# Side-chain replacements in a minibinder against a PadR family regulator

The target was a PadR family transcriptional regulator from Actinomycetes.

Target sequence: MKRALLPYLVLRQLQEEPAHGYLILARLEQLGVHGVKSGTLYPLLRSMEENGEVTSHWQTADSGPARKVFQLSDQGIAAIELLTEWFSDLDFTEQDEERA

Starting minibinder: HKTLEEKRIELTRELKALKKDGYELIMLPPIPNQYEYNLSDDKTGLNYNVILWQKGEKISIQLNRPNPKIEKIIEKVMQ

This is the structural model for those sequences.
């Protein structure tokens, strides 16, 4: 279950806002997904770019390091919506985000 | 007066040596004048991000989360 959710969780984070790789790792920790390493996350992001779900660009700054920022594409938004529907149809309806 | 390249070499070597302490080093693809490292602590699952870069004549380094071992390495490299 949780292993199958990592791509979904990454896409959901990028739906909220663009992020560089370290920020994605930190947000996964906040969600209780521990131990995700750069060597796991970056191949996943690359696969998402190859599938057209995610794009990236370099964000430069005058006074700090450059950061590679990932963002969700329209195709990635569609993928999230499909996955959300699919989970709801397969008795994975225990996503409790808005049941209050 | 260490150059960016000399600092990069020393930093990479010192961070690789942390493998004995349970850290896994991942070197991200570099861009001109910038090198980025992630270290994962296998015991805690925490990730650390170190970026070494140069703008003009100024060489800078950033660590995203306090870590005494990484901080000592940074101090050594930057002295």
């Amino acid at each position: 279950m949780k292993r199958a959710l990592l791509p979904y969780l990454v896409l959901r984070q990028l739906q909220e806002e663009p992020a560089h790789g370290y920020l994605i790792l930190a947000r996964l920790e906040q969600l209780g997904v521990h131990g995700v390493k750069s060597g796991t996350l970056y191949p996943l992001l690359r696969s998402m770019e190859e599938n057209g779900e995610v794009t990236s660009h370099w964000q430069t700054a005058d006074s700090g390091p450059a950061r590679k920022v990932f963002q969700l594409s329209d195709q990635g938004i569609a993928a999230i919506e499909l996955l959300t529907e699919w989970f709801s149809d397969l008795d994975f309806t225990e996503q409790d985000e808005e049941r209050a | 007066h260490k150059t960016l390249e000399e600092k990069r070499i020393e930093l990479t070597r010192e961070l690789k040596a942390l493998k004995k302490d349970g850290y896994e080093l991942i070197m991200l693809p570099p861009i001109p004048n910038q090198y980025e490292y992630n270290l994962s602590d296998d015991k805690t699952g925490l990730n650390y991000n170190v970026i070494l870069w140069q703008k003009g004549e100024k060489i800078s380094i950033q660590l995203n989360r306090p870590n005494p071992k990484i901080e000592k390495i940074i101090e050594k490299v930057m002295q």

All structures and binding effects described here were computed, not measured.

## K55Q

With K55Q, the predicted interface was about as good as that of the starting design, which remained the incumbent. Lys55, on the binder's third strand, had rested against target Asp62 and hydrogen-bonded to the backbone of Ala61 and Asp62. Glutamine kept the bond to Asp62, so a neutral donor apparently sufficed here.

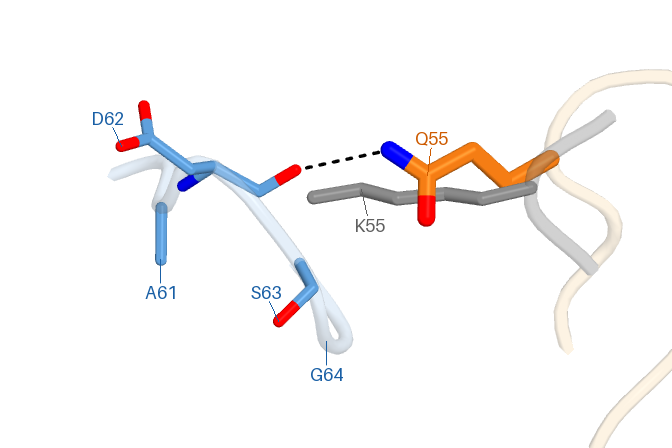
K55Q near target Ala61 to Gly64, with the old side chain in gray, the new one in orange and target residues in blue. In every panel, a dashed line is a polar contact in that particular model; the text goes by what most predictions agree on, which may be fewer bonds.

## N49W/K55L/R65Y

N49W/K55L/R65Y was modelled as probably binding more loosely than the incumbent. Trp49, on the third strand, lay against target Tyr22 and Arg67 but lacked the asparagine's hydrogen bond to Arg67. Leu55 could not bond to the target backbone, and Tyr65, in a binder loop, gave up the salt bridge to target Glu29. Any of these polar losses could have contributed.

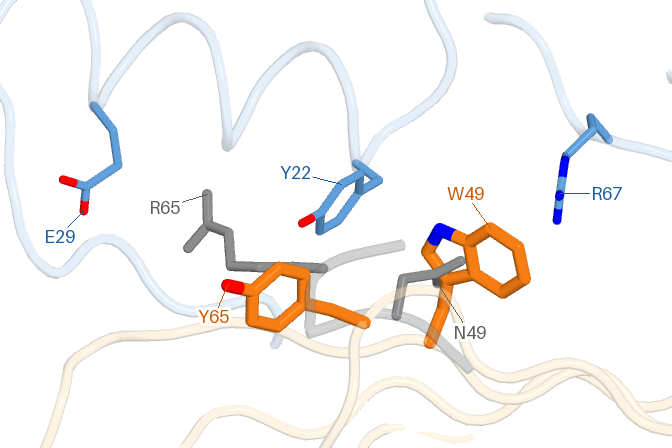
N49W and R65Y with target Tyr22, Glu29 and Arg67.

## Q34W/W53Y/Q62E

Carrying Q34W/W53Y/Q62E, the binder was predicted to bind far worse. In the incumbent, Gln34 on the second strand and Trp53 on the third had together held the target loop from Gly64 to Ala66, while Gln62 on the fourth only grazed Pro65 and Arg67. The mutant could not be placed reliably, so disruption of that grip was only a plausible explanation.

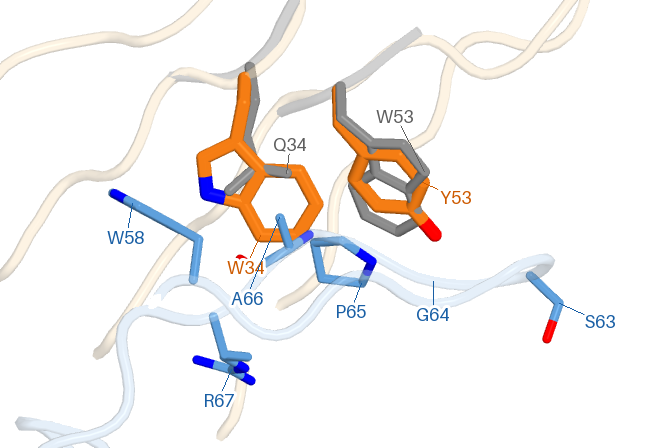
Q34W and W53Y laid onto the incumbent's pose, with target Trp58 and Ser63 to Arg67.

## I26L/I51Q/W53T

The computed interface for I26L/I51Q/W53T was much poorer than the incumbent's. Ile26, on the first strand, had touched target Ser38, while third-strand Ile51 and Trp53 covered target Pro65 and its neighbors. No dependable binding mode emerged. Stripping nonpolar surface from around the proline may have been costly, but the three replacements could not be separated.

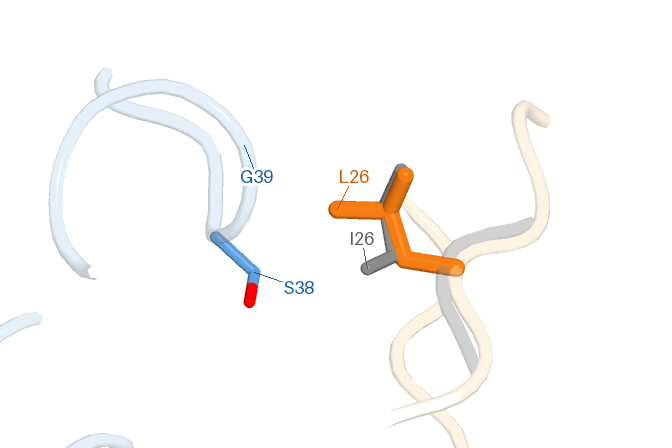
I26L superimposed on the incumbent's pose, beside target Ser38 and Gly39.

## Q34S

Q34S alone came out as probably far looser than the incumbent in the prediction. The binder's Gln34 had packed against target Pro65 and Ala66 and hydrogen-bonded to the Ala66 backbone. With serine the complex had no trustworthy arrangement, which suggested that a polar group here needed glutamine's reach. The earlier tryptophan had size but lacked the amide.

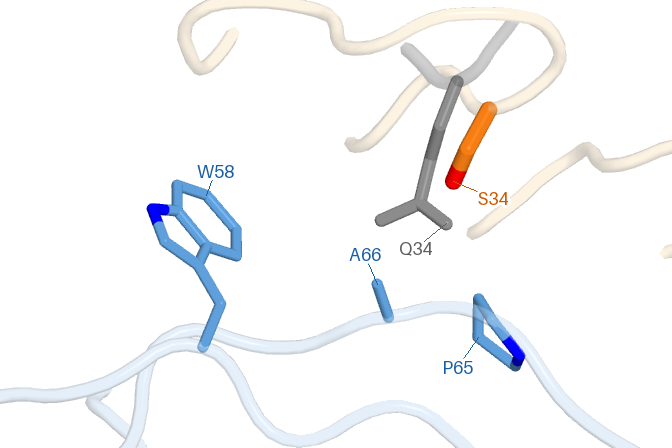
Q34S with target Trp58, Pro65 and Ala66.

## E36S/I51A/R65D

With E36S/I51A/R65D, the binder was expected to bind about equally well, and the incumbent stayed. Second-strand position 36 exchanged a glancing contact with target Arg67 for one with Trp58. Ala51 still met target Pro65 but no longer Arg67, Asp65 lost the bridge to target Glu29, and binder Asn49 came off target Tyr22. The contacts did not explain why these losses cost so little.

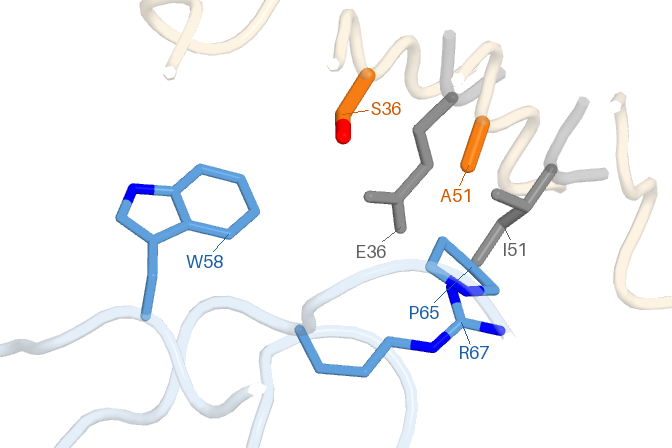
I51A and E36S with target Trp58, Pro65 and Arg67.

## N38H

N38H gave a better predicted interface and became the incumbent. On the binder's second strand, Asn38 had packed against and hydrogen-bonded to the target's Ser38. Histidine preserved both interactions and added the same pair with target Tyr42, which binder Ile26 now also touched. The imidazole probably suited this helical patch because it offered both a flat face and polar nitrogens to the tyrosine.

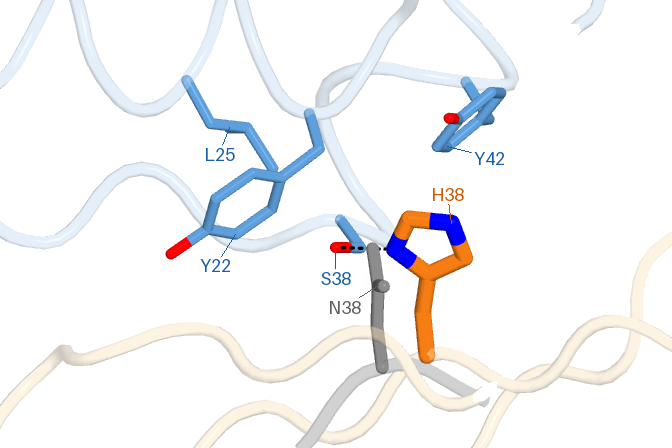
N38H among target Tyr22, Leu25, Ser38 and Tyr42.

## Q62E

In modelled binding, Q62E was probably indistinguishable from the incumbent, and it was not kept. By now fourth-strand Gln62 lay against target Pro65 and hydrogen-bonded to Arg67. Glutamate turned that bond into a salt bridge, but binder Ile51 lost its contact with the same arginine. The two effects may have cancelled, and a charge pair often gains little once the cost of shedding water is paid.

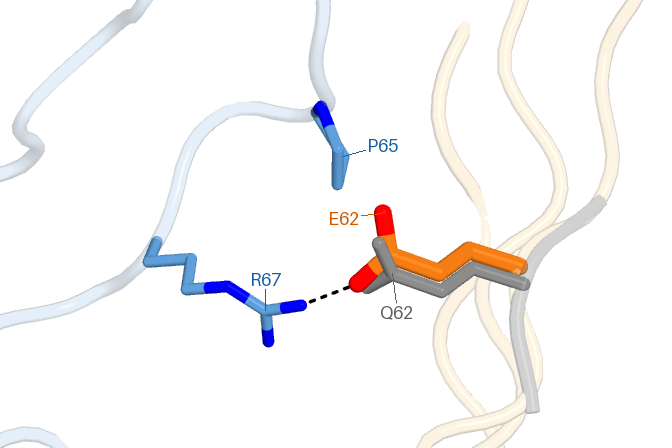
Q62E beside target Pro65 and Arg67.

## M27I/G45E/N64A

Given M27I/G45E/N64A, the binder was predicted to bind better, and all three replacements were carried forward. First-strand position 27 made no persistent target contact before or after. Glu45, on the third strand, settled against target Gly35, which glycine had only brushed. Loop residue Ala64 stayed on target Tyr22 without the asparagine's hydrogen bond.

Elsewhere, binder His38 gained contact with Tyr22, while binder Ile26 left target Ser38 and Tyr42. The gain may have come from this redistributed packing, but no single replacement could be credited.

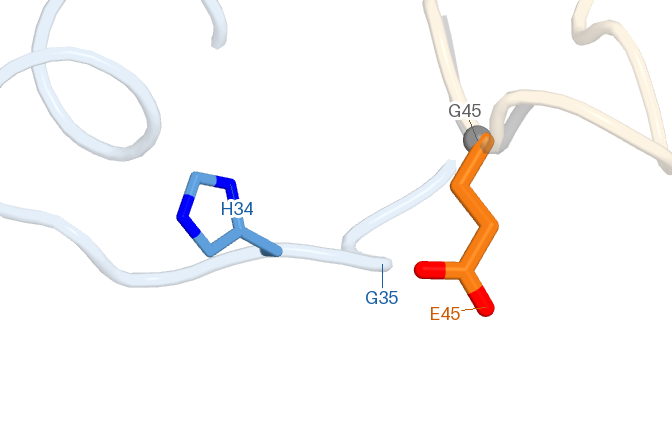
G45E with target His34 and Gly35.

## I51Y

The predicted interface for I51Y was far worse than the incumbent's. Tyrosine met target Pro65 and Arg67, as isoleucine had, but binder Asn49 lost its hydrogen bond to Arg67 and binder His38 came away from target Tyr22. Since alanine had been tolerated here in a triple mutant, the likely trouble was a large ring disturbing its neighbors.

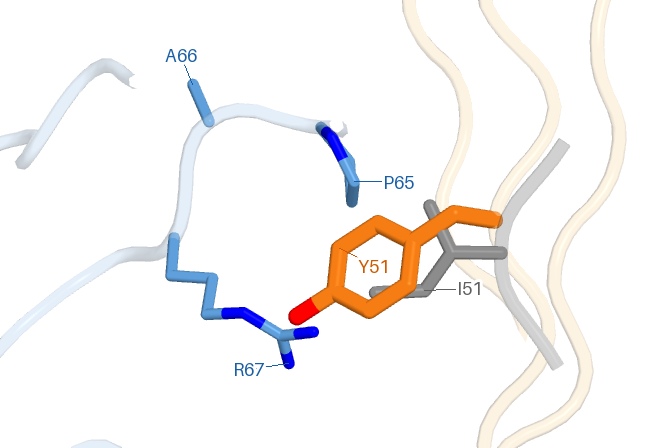
I51Y against target Pro65, Ala66 and Arg67.

## I26D

I26D was computed to be probably tighter than the incumbent and took its place. First-strand Ile26 had been resting on target Gly39, whereas aspartate packed against target Ser38 and hydrogen-bonded to it. Binder His38 and Asn47 gave up their own bonds to that serine, and Asn47 gained side-chain and backbone bonds to target Glu29. A short carboxylate is a good partner for a hydroxyl, and it may have freed nearby residues to bond elsewhere.

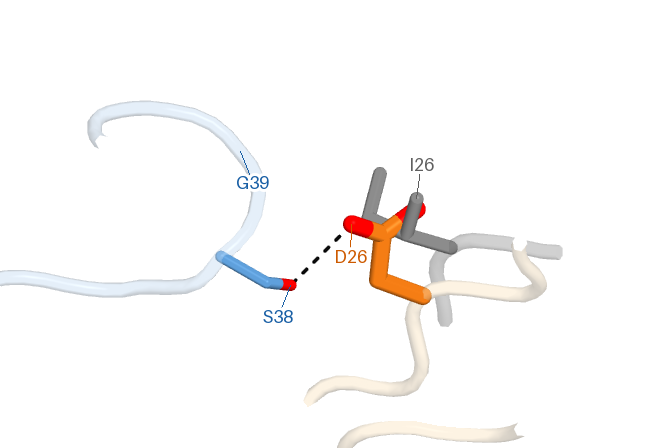
I26D with target Ser38 and Gly39.

## Q54K

With Q54K, the binder was expected to bind far worse. Neither side chain at this third-strand position made lasting contact with the target, yet the binder shifted. Its Asp26 stopped packing against target Ser38, and its His38 lost both packing and hydrogen bonding with target Tyr42. The effect seemed indirect, and the contacts did not reveal what caused the movement.

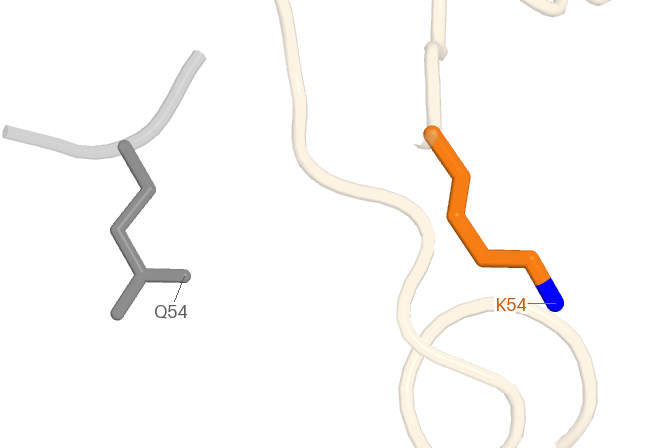
Q54K with the earlier binder laid onto the new pose and no target residue near enough to draw.

## D26H/L28I/K55Y

D26H/L28I/K55Y produced a much poorer modelled interface than the incumbent. His26 kept the bond to target Ser38 and spread onto Gly39 and Tyr42, and loop residue Ile28 touched Tyr42 as leucine had. Tyr55, however, lost all the lysine's interactions, which by then included a salt bridge to target Asp62. Binder His38 also lost its bond to Tyr42. Either crowding at that tyrosine or release of the target loop could have been responsible.

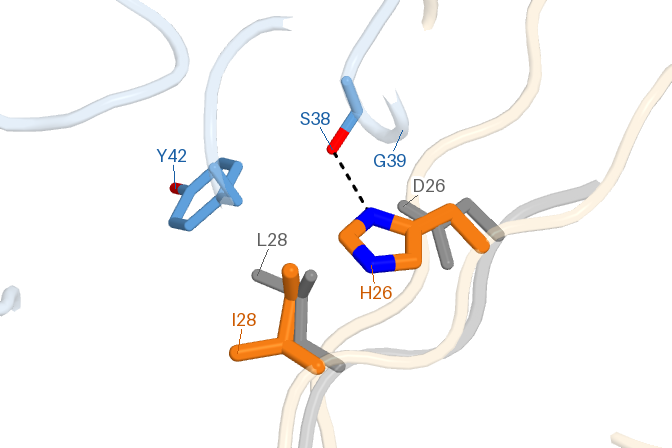
D26H and L28I with target Ser38, Gly39 and Tyr42.

## Y48L

The prediction for Y48L was probably looser binding than the incumbent's. Both side chains at this third-strand position only skimmed target Tyr22. Binder Leu46 picked up contact with target Glu29, but the bond from binder His38 to target Tyr42 disappeared. Tyr48 may therefore have mattered mainly by supporting the binder's sheet.

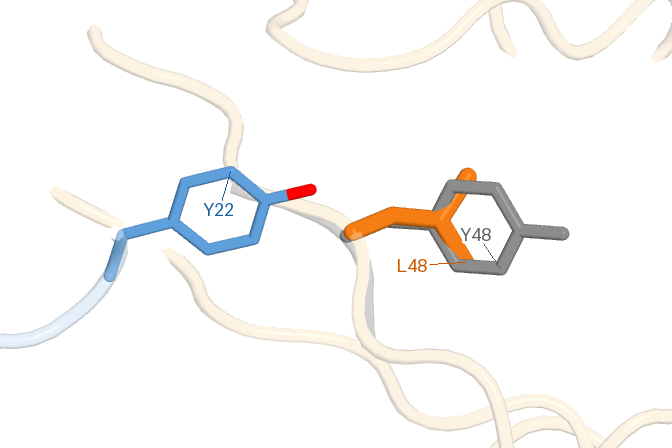
Y48L near target Tyr22.

## R65I

Bearing R65I, the binder was predicted to bind far worse. Its loop residue Arg65 had formed a salt bridge with target Glu29 and a hydrogen bond with Tyr22. Isoleucine merely leaned on Tyr22, and binder His38 again lost its bond to target Tyr42. Aspartate had been tolerated at position 65 in an earlier triple mutant, so the arginine's value apparently depended on its surroundings, perhaps including the Tyr22 bond it had since acquired.

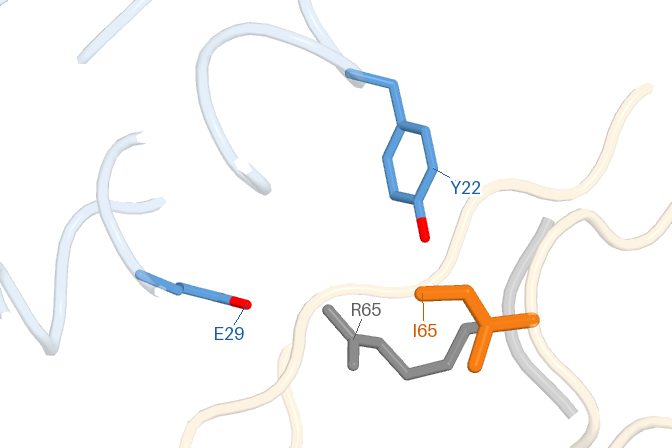
R65I with target Tyr22 and Glu29.

## A64M

The computed interface for A64M was likely on a par with the incumbent's, and alanine was retained. Both residues at this binder loop position packed against target Tyr22. Methionine found no additional partner, so its extra length seemed to offer little.

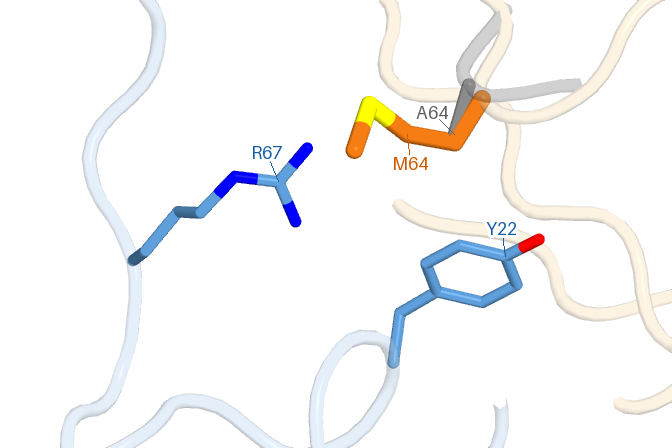
A64M with target Tyr22 and Arg67.

## Y48I/N49Y/W53F

Y48I/N49Y/W53F, all on the third strand, was modelled as probably far looser than the incumbent. Locally, little changed. Ile48 lost a marginal contact with target Tyr22, Tyr49 reproduced the asparagine's interactions with target Tyr22 and Arg67, and Phe53 still covered target Gly64 and Pro65.

Farther off, binder Asp26 let go of target Ser38 and binder Glu36 lost a salt bridge to Arg67, although binder Lys55 gained a bond to the Gly64 backbone. The cost seemed to lie in the wider polar network and could not be assigned to one replacement.

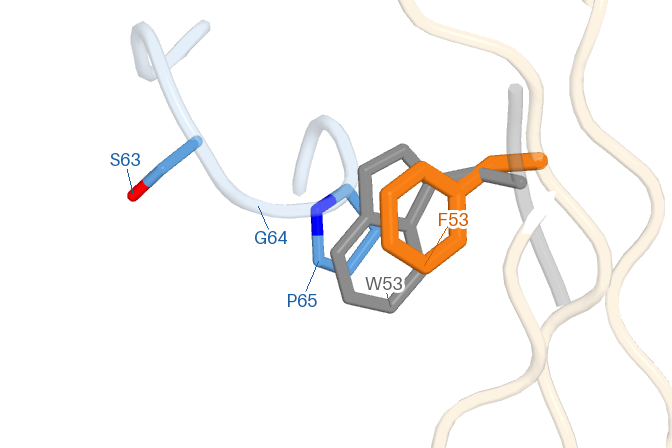
W53F with target Ser63, Gly64 and Pro65.

## N47I/N49W/K55N

With N47I/N49W/K55N, the binder was expected to bind far worse, and it found no reliable position on the target. Third-strand Asn47 had touched target Leu25 and hydrogen-bonded to Glu29 and the Val36 backbone, with its own backbone bonding to Tyr22 and Glu29. Binder Asn49 had engaged target Tyr22 and Arg67, and binder Lys55 had held target Ala61 and Asp62. Altering all three probably removed too much polar complementarity at once.

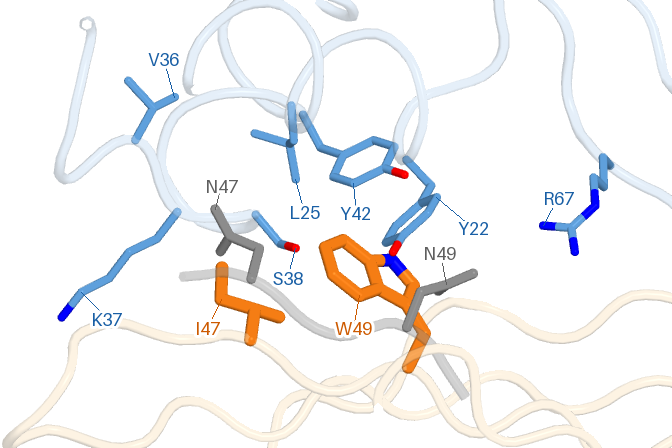
N47I and N49W laid onto the incumbent's pose, with target residues including Tyr22, Leu25, Val36 and Arg67.

## I26D/M27I/N38H/G45E/N64A together

The best design carried these five replacements. It was predicted to bind far better than the starting design, through a confidently modelled interface.

Final sequence: HKTLEEKRIELTRELKALKKDGYELDILPPIPNQYEYHLSDDKTELNYNVILWQKGEKISIQLARPNPKIEKIIEKVMQ

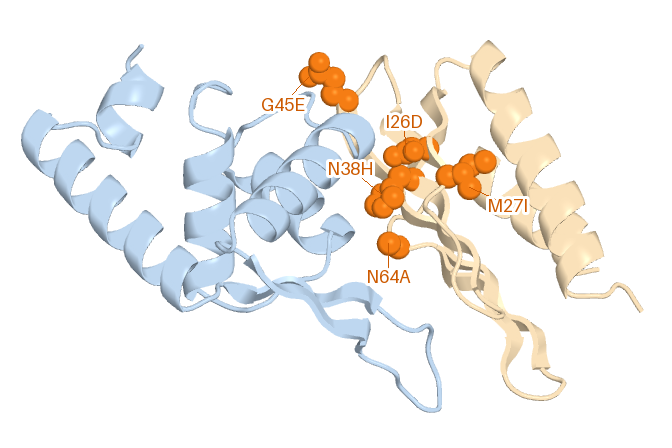
The whole final complex, with the target in pale blue, the binder in pale orange and side chains that differ from the start as orange spheres.

## What the predictions favored

Against the target's helices, the predictions favored well-placed polar groups on the binder: a short carboxylate at 26 for target Ser38, and histidine at 38 for target Tyr42, with Leu28 alongside. Every mutant that lost the histidine's bond to Tyr42 fared worse, though that did not establish cause. Binder Asn47 and Arg65 shared target Tyr22 and Glu29, while position 64 did equally well with alanine or methionine. Binder Glu45 touched target Gly35, but arrived only in combination.

Along the target's Ala61 to Arg67 stretch, the favored binder had a long amide at 34, a small amide at 49, a modest aliphatic residue at 51, tryptophan at 53 and a long hydrogen-bond donor at 55. The evidence for 49 and 53 came only from combined replacements. Position 62 accepted either glutamine or glutamate. The salt bridges from binder Glu24 and Asp42 to target Lys37, and the contact of binder Ile31 with target Trp58, were present at both start and finish but were never probed.

The predictions argued against shortening binder Gln34 to serine, putting tyrosine at 51, or exchanging Arg65 for a hydrophobic residue. They also counselled care with binder Tyr48 and Gln54, which had little or no contact with the target, yet whose replacement was accompanied by lost hydrogen bonding elsewhere in the interface.